Mutating a nanobody against a DUF3775 domain-containing protein

The target is a DUF3775 domain-containing protein from Pseudomonadota: MITVNLDTISRLMDLARTFHAKEQVVIPQEPNSPSDDWALQALADHDDDEYYAEFESIIDDLEPDQQQEVVALMWLGRGDGTLEEWDDLLKQAGEQWNTRTADYLIAHPFLAEYLREGLDLQGYGEE

The starting nanobody, numbered sequentially along its chain: QVQLQESGGGLVQPGGSLRLSCIASGRTFSDFMFGWFRQVPGKERTFVSGIFWDASITYYVNSVKGRFTISRDRAKNTVYLQMNSLKPEDTAVYYCAANDLDYNKSYWGQGTQVTVSS

Computed backbone of the complex, before any changes:
Amino acid sequence: MITVNLDTISRLMDLARTFHAKEQVVIPQEPNSPSDDWALQALADHDDDEYYAEFESIIDDLEPDQQQEVVALMWLGRGDGTLEEWDDLLKQAGEQWNTRTADYLIAHPFLAEYLREGLDLQGYGEE
Amino acid sequence: QVQLQESGGGLVQPGGSLRLSCIASGRTFSDFMFGWFRQVPGKERTFVSGIFWDASITYYVNSVKGRFTISRDRAKNTVYLQMNSLKPEDTAVYYCAANDLDYNKSYWGQGTQVTVSS
């Protein structure tokens, strides 16, 4: 069971699909190198991308426990756990939570598909 | 364990072309980003280009835009960097990198030398 509004999740899915439909991006600032998070740094430097900015705003406006629901929903739809393990996925999302949740989520090119499958598994298939 | 093997470096004249390859192994690479970095002796590695394994979006630093093309062949577990219109300032050791997006963990190849000189 999730508390995040389904229309909010649908908007996040649309924004992620649009963001990942681009073919080429020029990086205004290079990632710090060598760094274990260079990919997230490259992604986060999309300062003038309106779809990224709206995605980030929506996620950042959610309460942390709702941000954790979105992460757990992605993991569920990706197959990291089953519906019976939902409380465990939520617990893991809470243990790993930080203020860069939007960046983490949108870094996944198939985020929208994962979220759709997660909603279907939770029984939200007609929205 | 992720392993990366680069190839395709060499000596080329200014204006020439090279194609670098990076063969990845050790696991499935869903939710990975791959990239190319380069290093000039005495300096730190710098980012050149990147690509998501499961998407078409690509990234380039301004100095290589329009001259370099990153791509990947998922069937061959290989990432490529096509380098055209090479300049002496492109001379460096080029490294393939892979980043596990879930854990912010990077893996690196051994590097391949690219030398552009007249």
């Amino acid at each position: 069971m999730i508390t995040v509004n389904l229309d909010t999740i649908s908007r996040l899915m649309d924004l992620a699909r649009t963001f990942h439909a681009k073919e080429q991006v020029v990086i205004p600032q290079e990632p710090n190198s060598p760094s274990d998070d260079w990919a997230l740094q490259a992604l986060a430097d999309h300062d003038d991308d309106e779809y990224y900015a709206e995605f980030e705003s929506i996620i950042d406006d959610l309460e942390p426990d709702q941000q954790q629901e979105v992460v757990a929903l992605m993991w569920l739809g990706r197959g990291d756990g089953t519906l019976e393990e939902w409380d465990d996925l939520l617990k893991q999302a809470g243990e790993q939570w930080n203020t860069r949740t939007a960046d983490y989520l949108i870094a996944h090119p198939f985020l929208a598909e994962y979220l759709r499958e997660g909603l279907d598994l939770q029984g939200y298939g007609e929205e | 364990q992720v392993q990366l093997q680069e190839s395709g470096g060499g000596l080329v004249q200014p204006g020439g072309s090279l194609r670098l390859s990076c063969i990845a192994s050790g696991r499935t690479f869903s939710d990975f980003m791959f990239g190319w970095f380069r290093q000039v002796p005495g300096k730190e590695r710098t980012f050149v280009s990147g690509i998501f394994w499961d998407a078409s979006i690509t990234y380039y630093v301004n100095s290589v835009k329009g001259r370099f093309t990153i791509s990947r062949d998922r069937a061959k577990n290989t990432v490529y960097l096509q380098m055209n219109s090479l300049k002496p300032e492109d001379t460096a050791v080029y490294y393939c990198a892979a980043n596990d997006l879930d854990y912010n963990k990077s893996y690196w190849g051994q590097g391949t030398q690219v030398t552009v000189s007249s």

All structures and binding effects here are computed, and only experiments could confirm them.

Round 1. What does D31Y + F34A + A55G do to the nanobody? In CDR1, D31 forms a salt bridge with target R78 and hydrogen bonds to target Y114, while F34 grazes target W38. In CDR2, A55 rests on target P109.

Prediction: The combination is damaging, with no reliable binding arrangement. Tyrosine cannot supply the charge that pairs with R78, and shrinking F34 may loosen the nanobody's core.

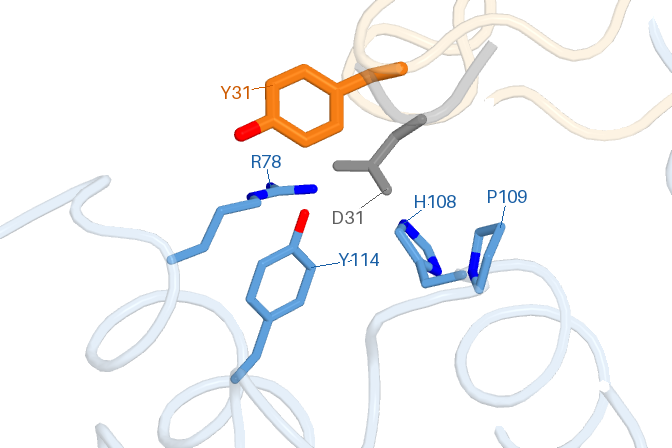
D31Y overlaid on the earlier pose near target R78 and Y114, with the old side chain gray, the new one orange and target residues blue. Here and below, any dashes link polar atoms that lie close in one sampled model; some don't hold up in repeat predictions, and the text doesn't count them.

Round 2. How does D31H + D102I + S106H fare? Like D31, D102 in CDR3 pairs with target R78, and it also hydrogen bonds to target Y104 and H108. Nanobody S106 hydrogen bonds to target W38 and the D36 backbone.

Prediction: Affinity is expected to be lower, and the docking is uncertain. Removing both acidic partners of R78 is a plausible cause.

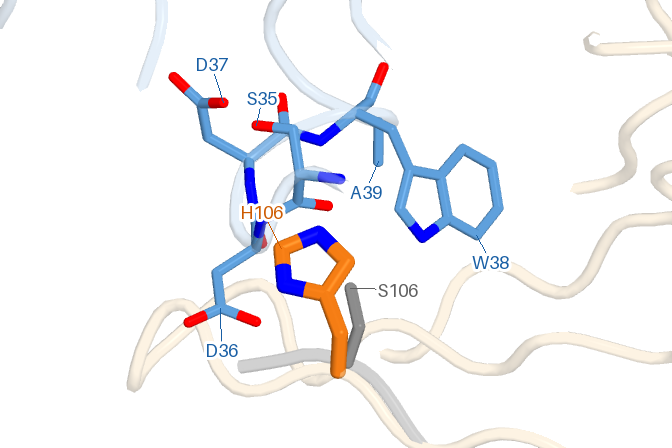
S106H overlaid on the earlier pose near target D36 and W38.

Round 3. What about T28N + D54G + A55G? T28 in CDR1 has no lasting contact, while D54 and A55 in CDR2 lie against target F110 and P109, respectively.

Prediction: This is a far better predicted binder and becomes the best design so far. The glycines touch the target only lightly, but nanobody S30 now meets target F110, and nanobody S56 gains a backbone hydrogen bond with target H20. A trimmed, flexible loop may settle closer, with no acid pressed against a hydrophobic patch, though no mutation is tested alone.

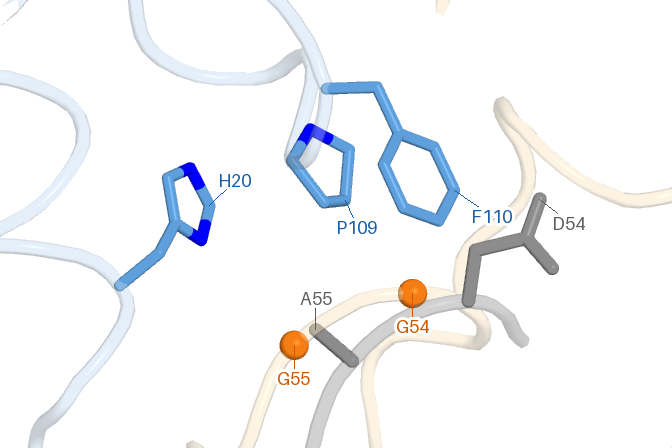
D54G and A55G beside target H20, P109 and F110.

Round 4. Does F34G + S56R + S106D help? F34 brushes target W38, S106 hydrogen bonds to it, and S56 holds the backbone link to target H20.

Prediction: Predicted affinity is much lower, and no dependable complex emerges. Aspartate at 106 would sit near target D36 and D37, inviting repulsion, and glycine at 34 may destabilize the fold.

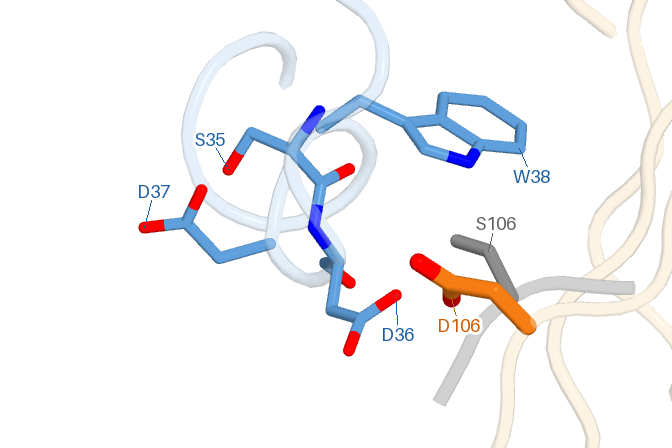
S106D overlaid on the earlier pose near target D36, D37 and W38.

Round 5. What happens with M33A + I57K + A97L? M33 in CDR1 and A97 in CDR3 both contact target W38, and I57 in CDR2 leans on target F19, H20 and K22.

Prediction: The set is highly damaging, leaving the nanobody's placement unresolved. It probably upsets the fit around W38 while putting a positive charge near target K22.

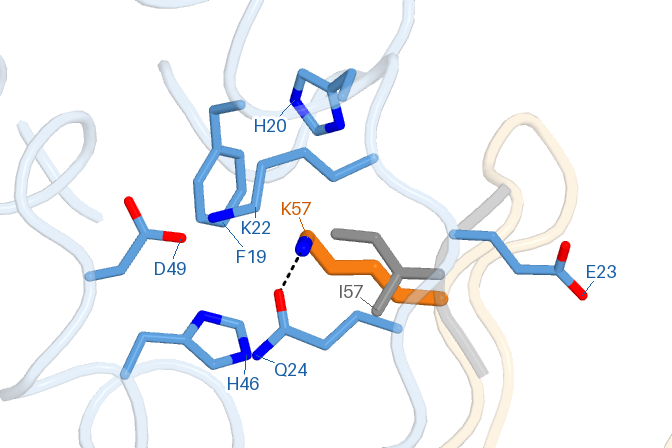
I57K near target F19, H20 and K22.

Round 6. Is F52L + G54D + D102E an improvement? F52 in CDR2 sits among target H20, L43, A107 and P109. G54 skims target P109 and F110, and D102 pairs with target R78.

Prediction: It is a much poorer predicted binder, without a convincing pose. Leucine may underfill the ring's space, and glutamate may overreach the polar partners of D102.

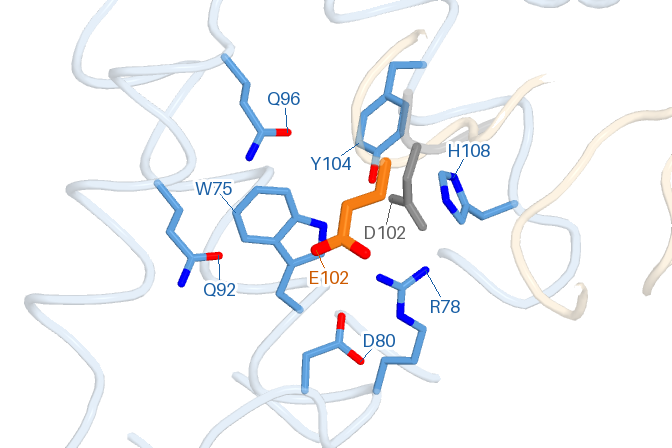
D102E near target R78, Y104 and H108.

Round 7. Where does D31E + N104D + S106N lead? D31 pairs with target R78, while in CDR3, N104 touches target L40 and S106 bonds to target W38.

Prediction: Computed affinity falls sharply. E31 keeps the salt bridge and N106 adds bonds to the target backbone, but nanobody S30 and S56 lose their contacts. Nanobody D104 sits loosely by target D36 and D37, so repulsion may outweigh the added bonds.

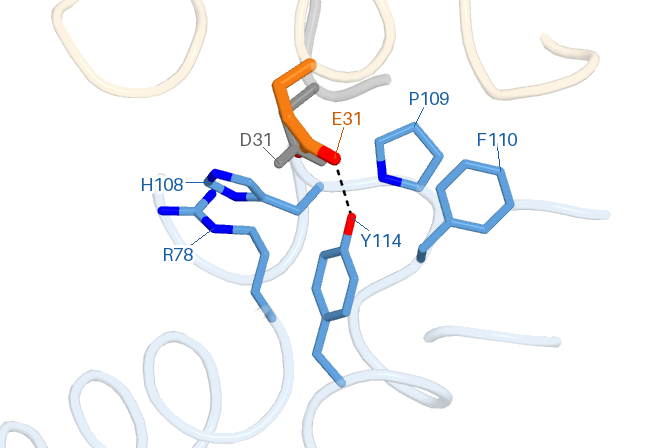
D31E beside target R78, H108 and Y114.

Round 8. How about G54D + D102L + N104F? G54 lies lightly against target P109 and F110, D102 bridges to target R78, and nanobody N104 meets target L40.

Prediction: The variant is a poorer predicted binder, and its pose shifts. D54 bonds to target Y114, L102 contacts target Q96 and Y104, and F104 reaches target L40, R100 and D103. These gains apparently cannot repay the lost salt bridge at 102 and the lost contact between nanobody S30 and target F110.

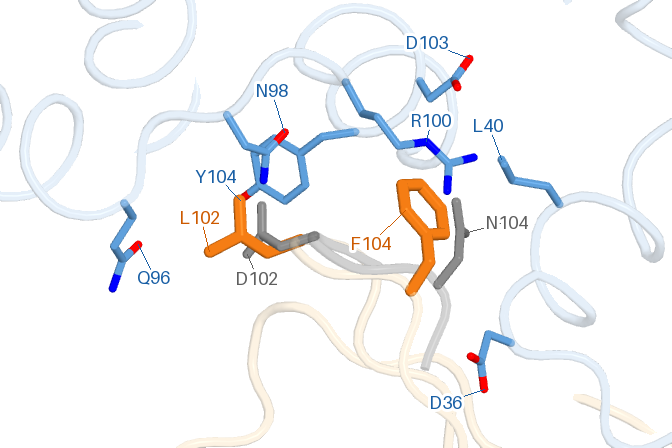
N104F and D102L near target L40, Q96 and Y104, with the old binder overlaid on the new pose.

Round 9. What follows from F52S + Y59F + N99S? F52 contacts target L43 and P109. Y59 in CDR2 lies along target V25, I27 and A42 and hydrogen bonds to H46. N99 in CDR3 bonds to the target's D36 backbone.

Prediction: These mutations are severely damaging, and the binding mode is unclear. Serine gives up the ring at 52 and shortens the reach at 99, while phenylalanine lacks the hydroxyl for H46. Any of these could matter.

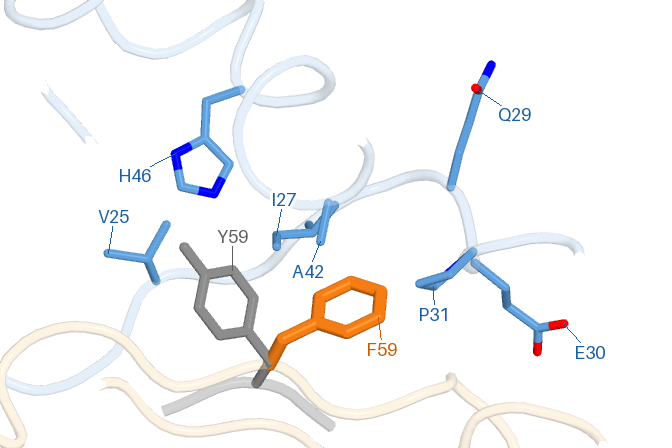
Y59F near target V25, I27 and H46.

Round 10. What is the effect of D31W + G54F + I57W? D31 pairs with target R78, G54 grazes target F110, and I57 contacts target F19 and H20.

Prediction: Modelled affinity is far lower, with no trustworthy docking. The large rings likely crowd the interface, and D31's salt bridge is no longer possible.

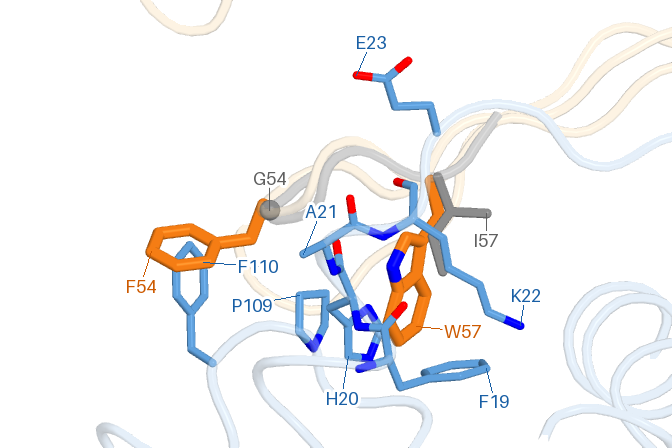
I57W and G54F overlaid on the earlier pose near target F19, H20 and F110.

Round 11. Does S30A + Y59Q + K105R pay off? S30 in CDR1 touches target F110, Y59 engages target A42 and H46, and K105 in CDR3 just reaches target D36.

Prediction: The result is a much poorer predicted binder that cannot be placed reliably. Losing the tyrosine ring is the likeliest cause, as the other mutations are conservative.

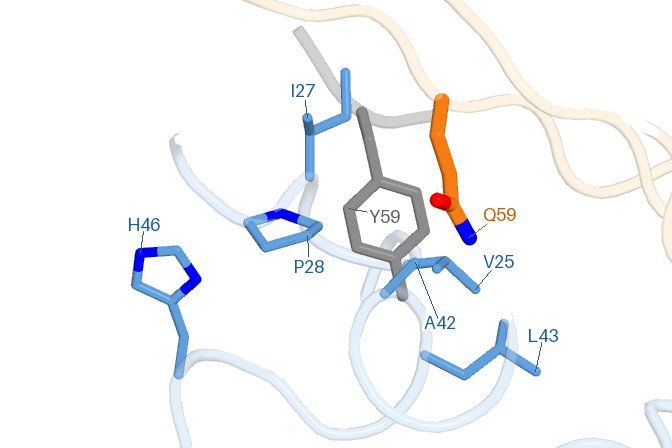
Y59Q near target I27, A42 and H46.

Round 12. What does S30D + S56N + I57L bring? S30 rests on target F110, S56 shares a backbone bond with target H20, and I57 contacts target F19, H20 and K22.

Prediction: The trio is advantageous and is carried forward. D30 keeps F110, N56 keeps its bond and adds target E23, and L57 lies against target F19 and H46. The CDR2 fit may be better, but the contacts do not single out a cause.

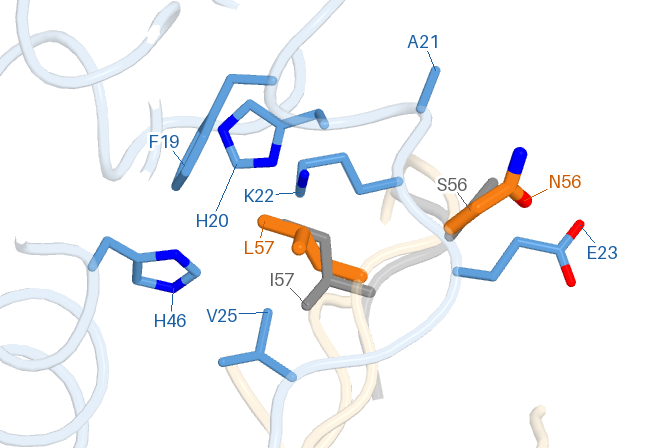
I57L and S56N beside target F19, H20, E23 and H46.

Round 13. How does F34S + Y59R + S106A compare? F34 and S106 both meet target W38, the serine through a hydrogen bond, and Y59 contacts target A42 and H46.

Prediction: Predicted affinity drops steeply, and the pose is undetermined. Alanine cannot keep the side-chain bond to W38, and arginine is probably a poor substitute for a flat ring.

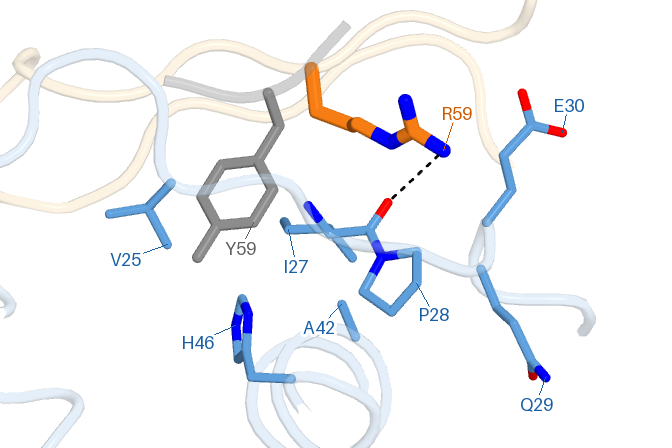
Y59R near target I27, A42 and H46.

Round 14. What comes of L57Y + Y59E + N99I? L57 and Y59 both touch target H46, and N99 bonds to the backbone of target D36.

Prediction: This is strongly damaging, with no credible docked structure. Tyrosine may be too bulky at 57, while glutamate removes the ring at 59 and isoleucine removes the amide at 99.

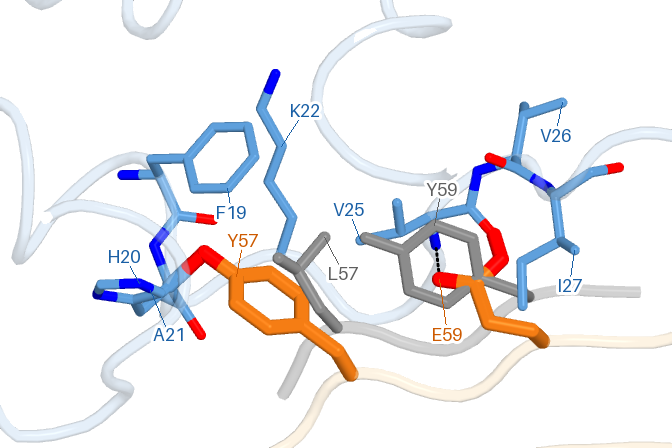
L57Y and Y59E near target F19, V25 and I27.

Round 15. What about G55S + L57I + A97V? G55 brushes target H20, L57 contacts target F19 and H46, and A97 sits against target W38.

Prediction: Predicted affinity is higher, making this the best design so far. S55 hydrogen bonds to both the side chain and backbone of H20 and touches target P109. I57 adds target H20 and Q24, V97 stays on W38, and nanobody N56 gains a backbone bond with Q24. Small additions seem to tighten the fit, though the credit cannot be divided.

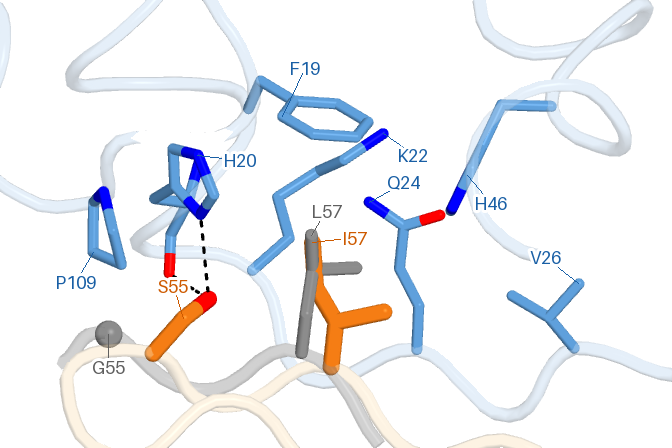
L57I and G55S beside target F19, H20, Q24 and P109.

Round 16. How does G54D + S55G + L101P turn out? G54 skims target F110, S55 bonds to target H20, and L101 in CDR3 rests on target A107.

Prediction: It is a far poorer predicted binder, with uncertain placement. Glycine at 55 works in earlier designs, so suspicion falls more on the acid at 54 or on proline distorting CDR3.

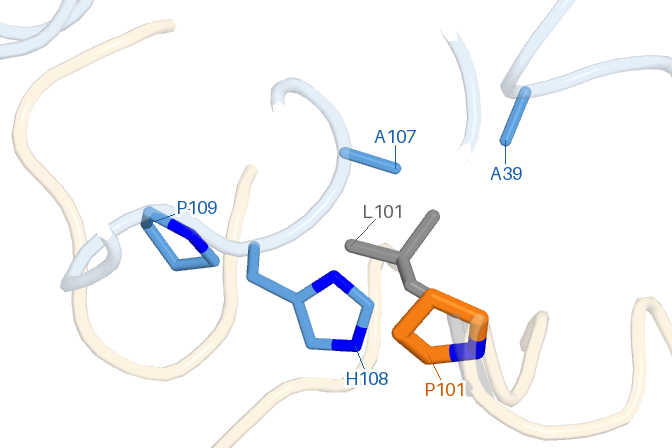
L101P near target A107 and H108.

Round 17. What happens with D31G + I57V + D102S? Both aspartates pair with target R78, and I57 contacts target F19, H20, Q24 and H46.

Prediction: Affinity is expected to be much lower, and no pose is well supported. As in round 2, R78 loses both its acidic partners, which probably matters more than the shorter valine.

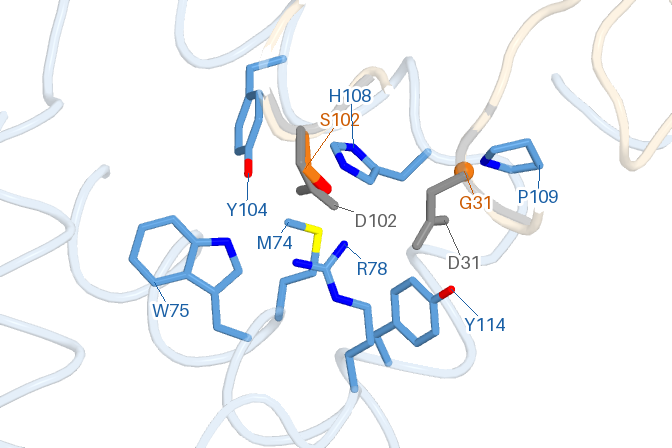
D102S and D31G overlaid on the earlier pose near target R78, Y104 and Y114.

Round 18. Does D31E + G54D + S55Y help? D31 bridges to target R78, G54 borders target P109 and F110, and S55 bonds to target H20.

Prediction: The combination is very damaging and yields no reliable complex. Glutamate can still reach R78, as round 7 shows, so crowding at 54 and 55 is a plausible explanation.

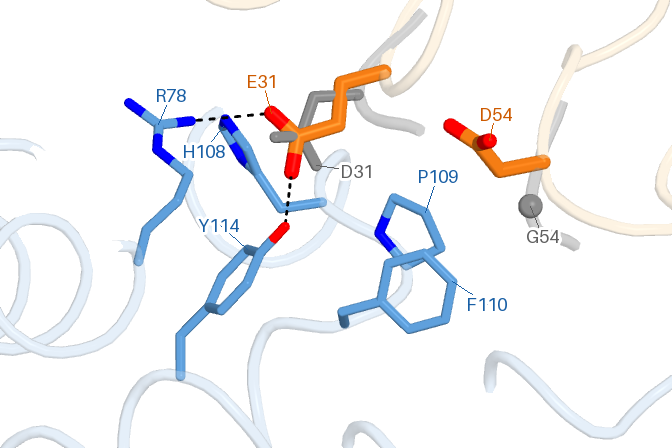
D31E and G54D near target R78, F110 and Y114.

The best design overall comes from round 15 and differs from the start by T28N + S30D + D54G + A55S + S56N + A97V. It is a far better predicted binder than the starting nanobody, though its modelled interface is only moderately certain.

Its sequence: QVQLQESGGGLVQPGGSLRLSCIASGRNFDDFMFGWFRQVPGKERTFVSGIFWGSNITYYVNSVKGRFTISRDRAKNTVYLQMNSLKPEDTAVYYCVANDLDYNKSYWGQGTQVTVSS

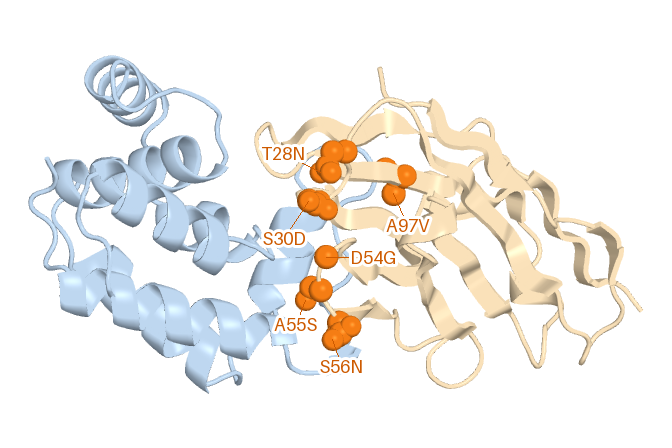
The final complex, with the target pale blue, the nanobody pale orange and the side chains that differ from the start as orange spheres.

The predictions favor aspartates at nanobody positions 31 and 102, both paired with target R78. They favor hydrophobic side chains at 33, 37, 47 and 97 around target W38, with N99 and S106 supplying nearby hydrogen bonds. In and just after CDR2, they favor F52 against target L43 and P109, glycine at 54, a small residue such as serine at 55, isoleucine or leucine at 57, and Y59 against target H46. Nanobody N56, T58 and Y60 pair their backbones with the target strand at Q24 and V26.

The predictions disfavor bulky rings at 54, 55 and 57, a return to aspartate at 54, shrinking F34 or F52, replacing Y59, and adding acids near target D36 and D37. Because every round combines mutations, these preferences are inferred from patterns across the variants.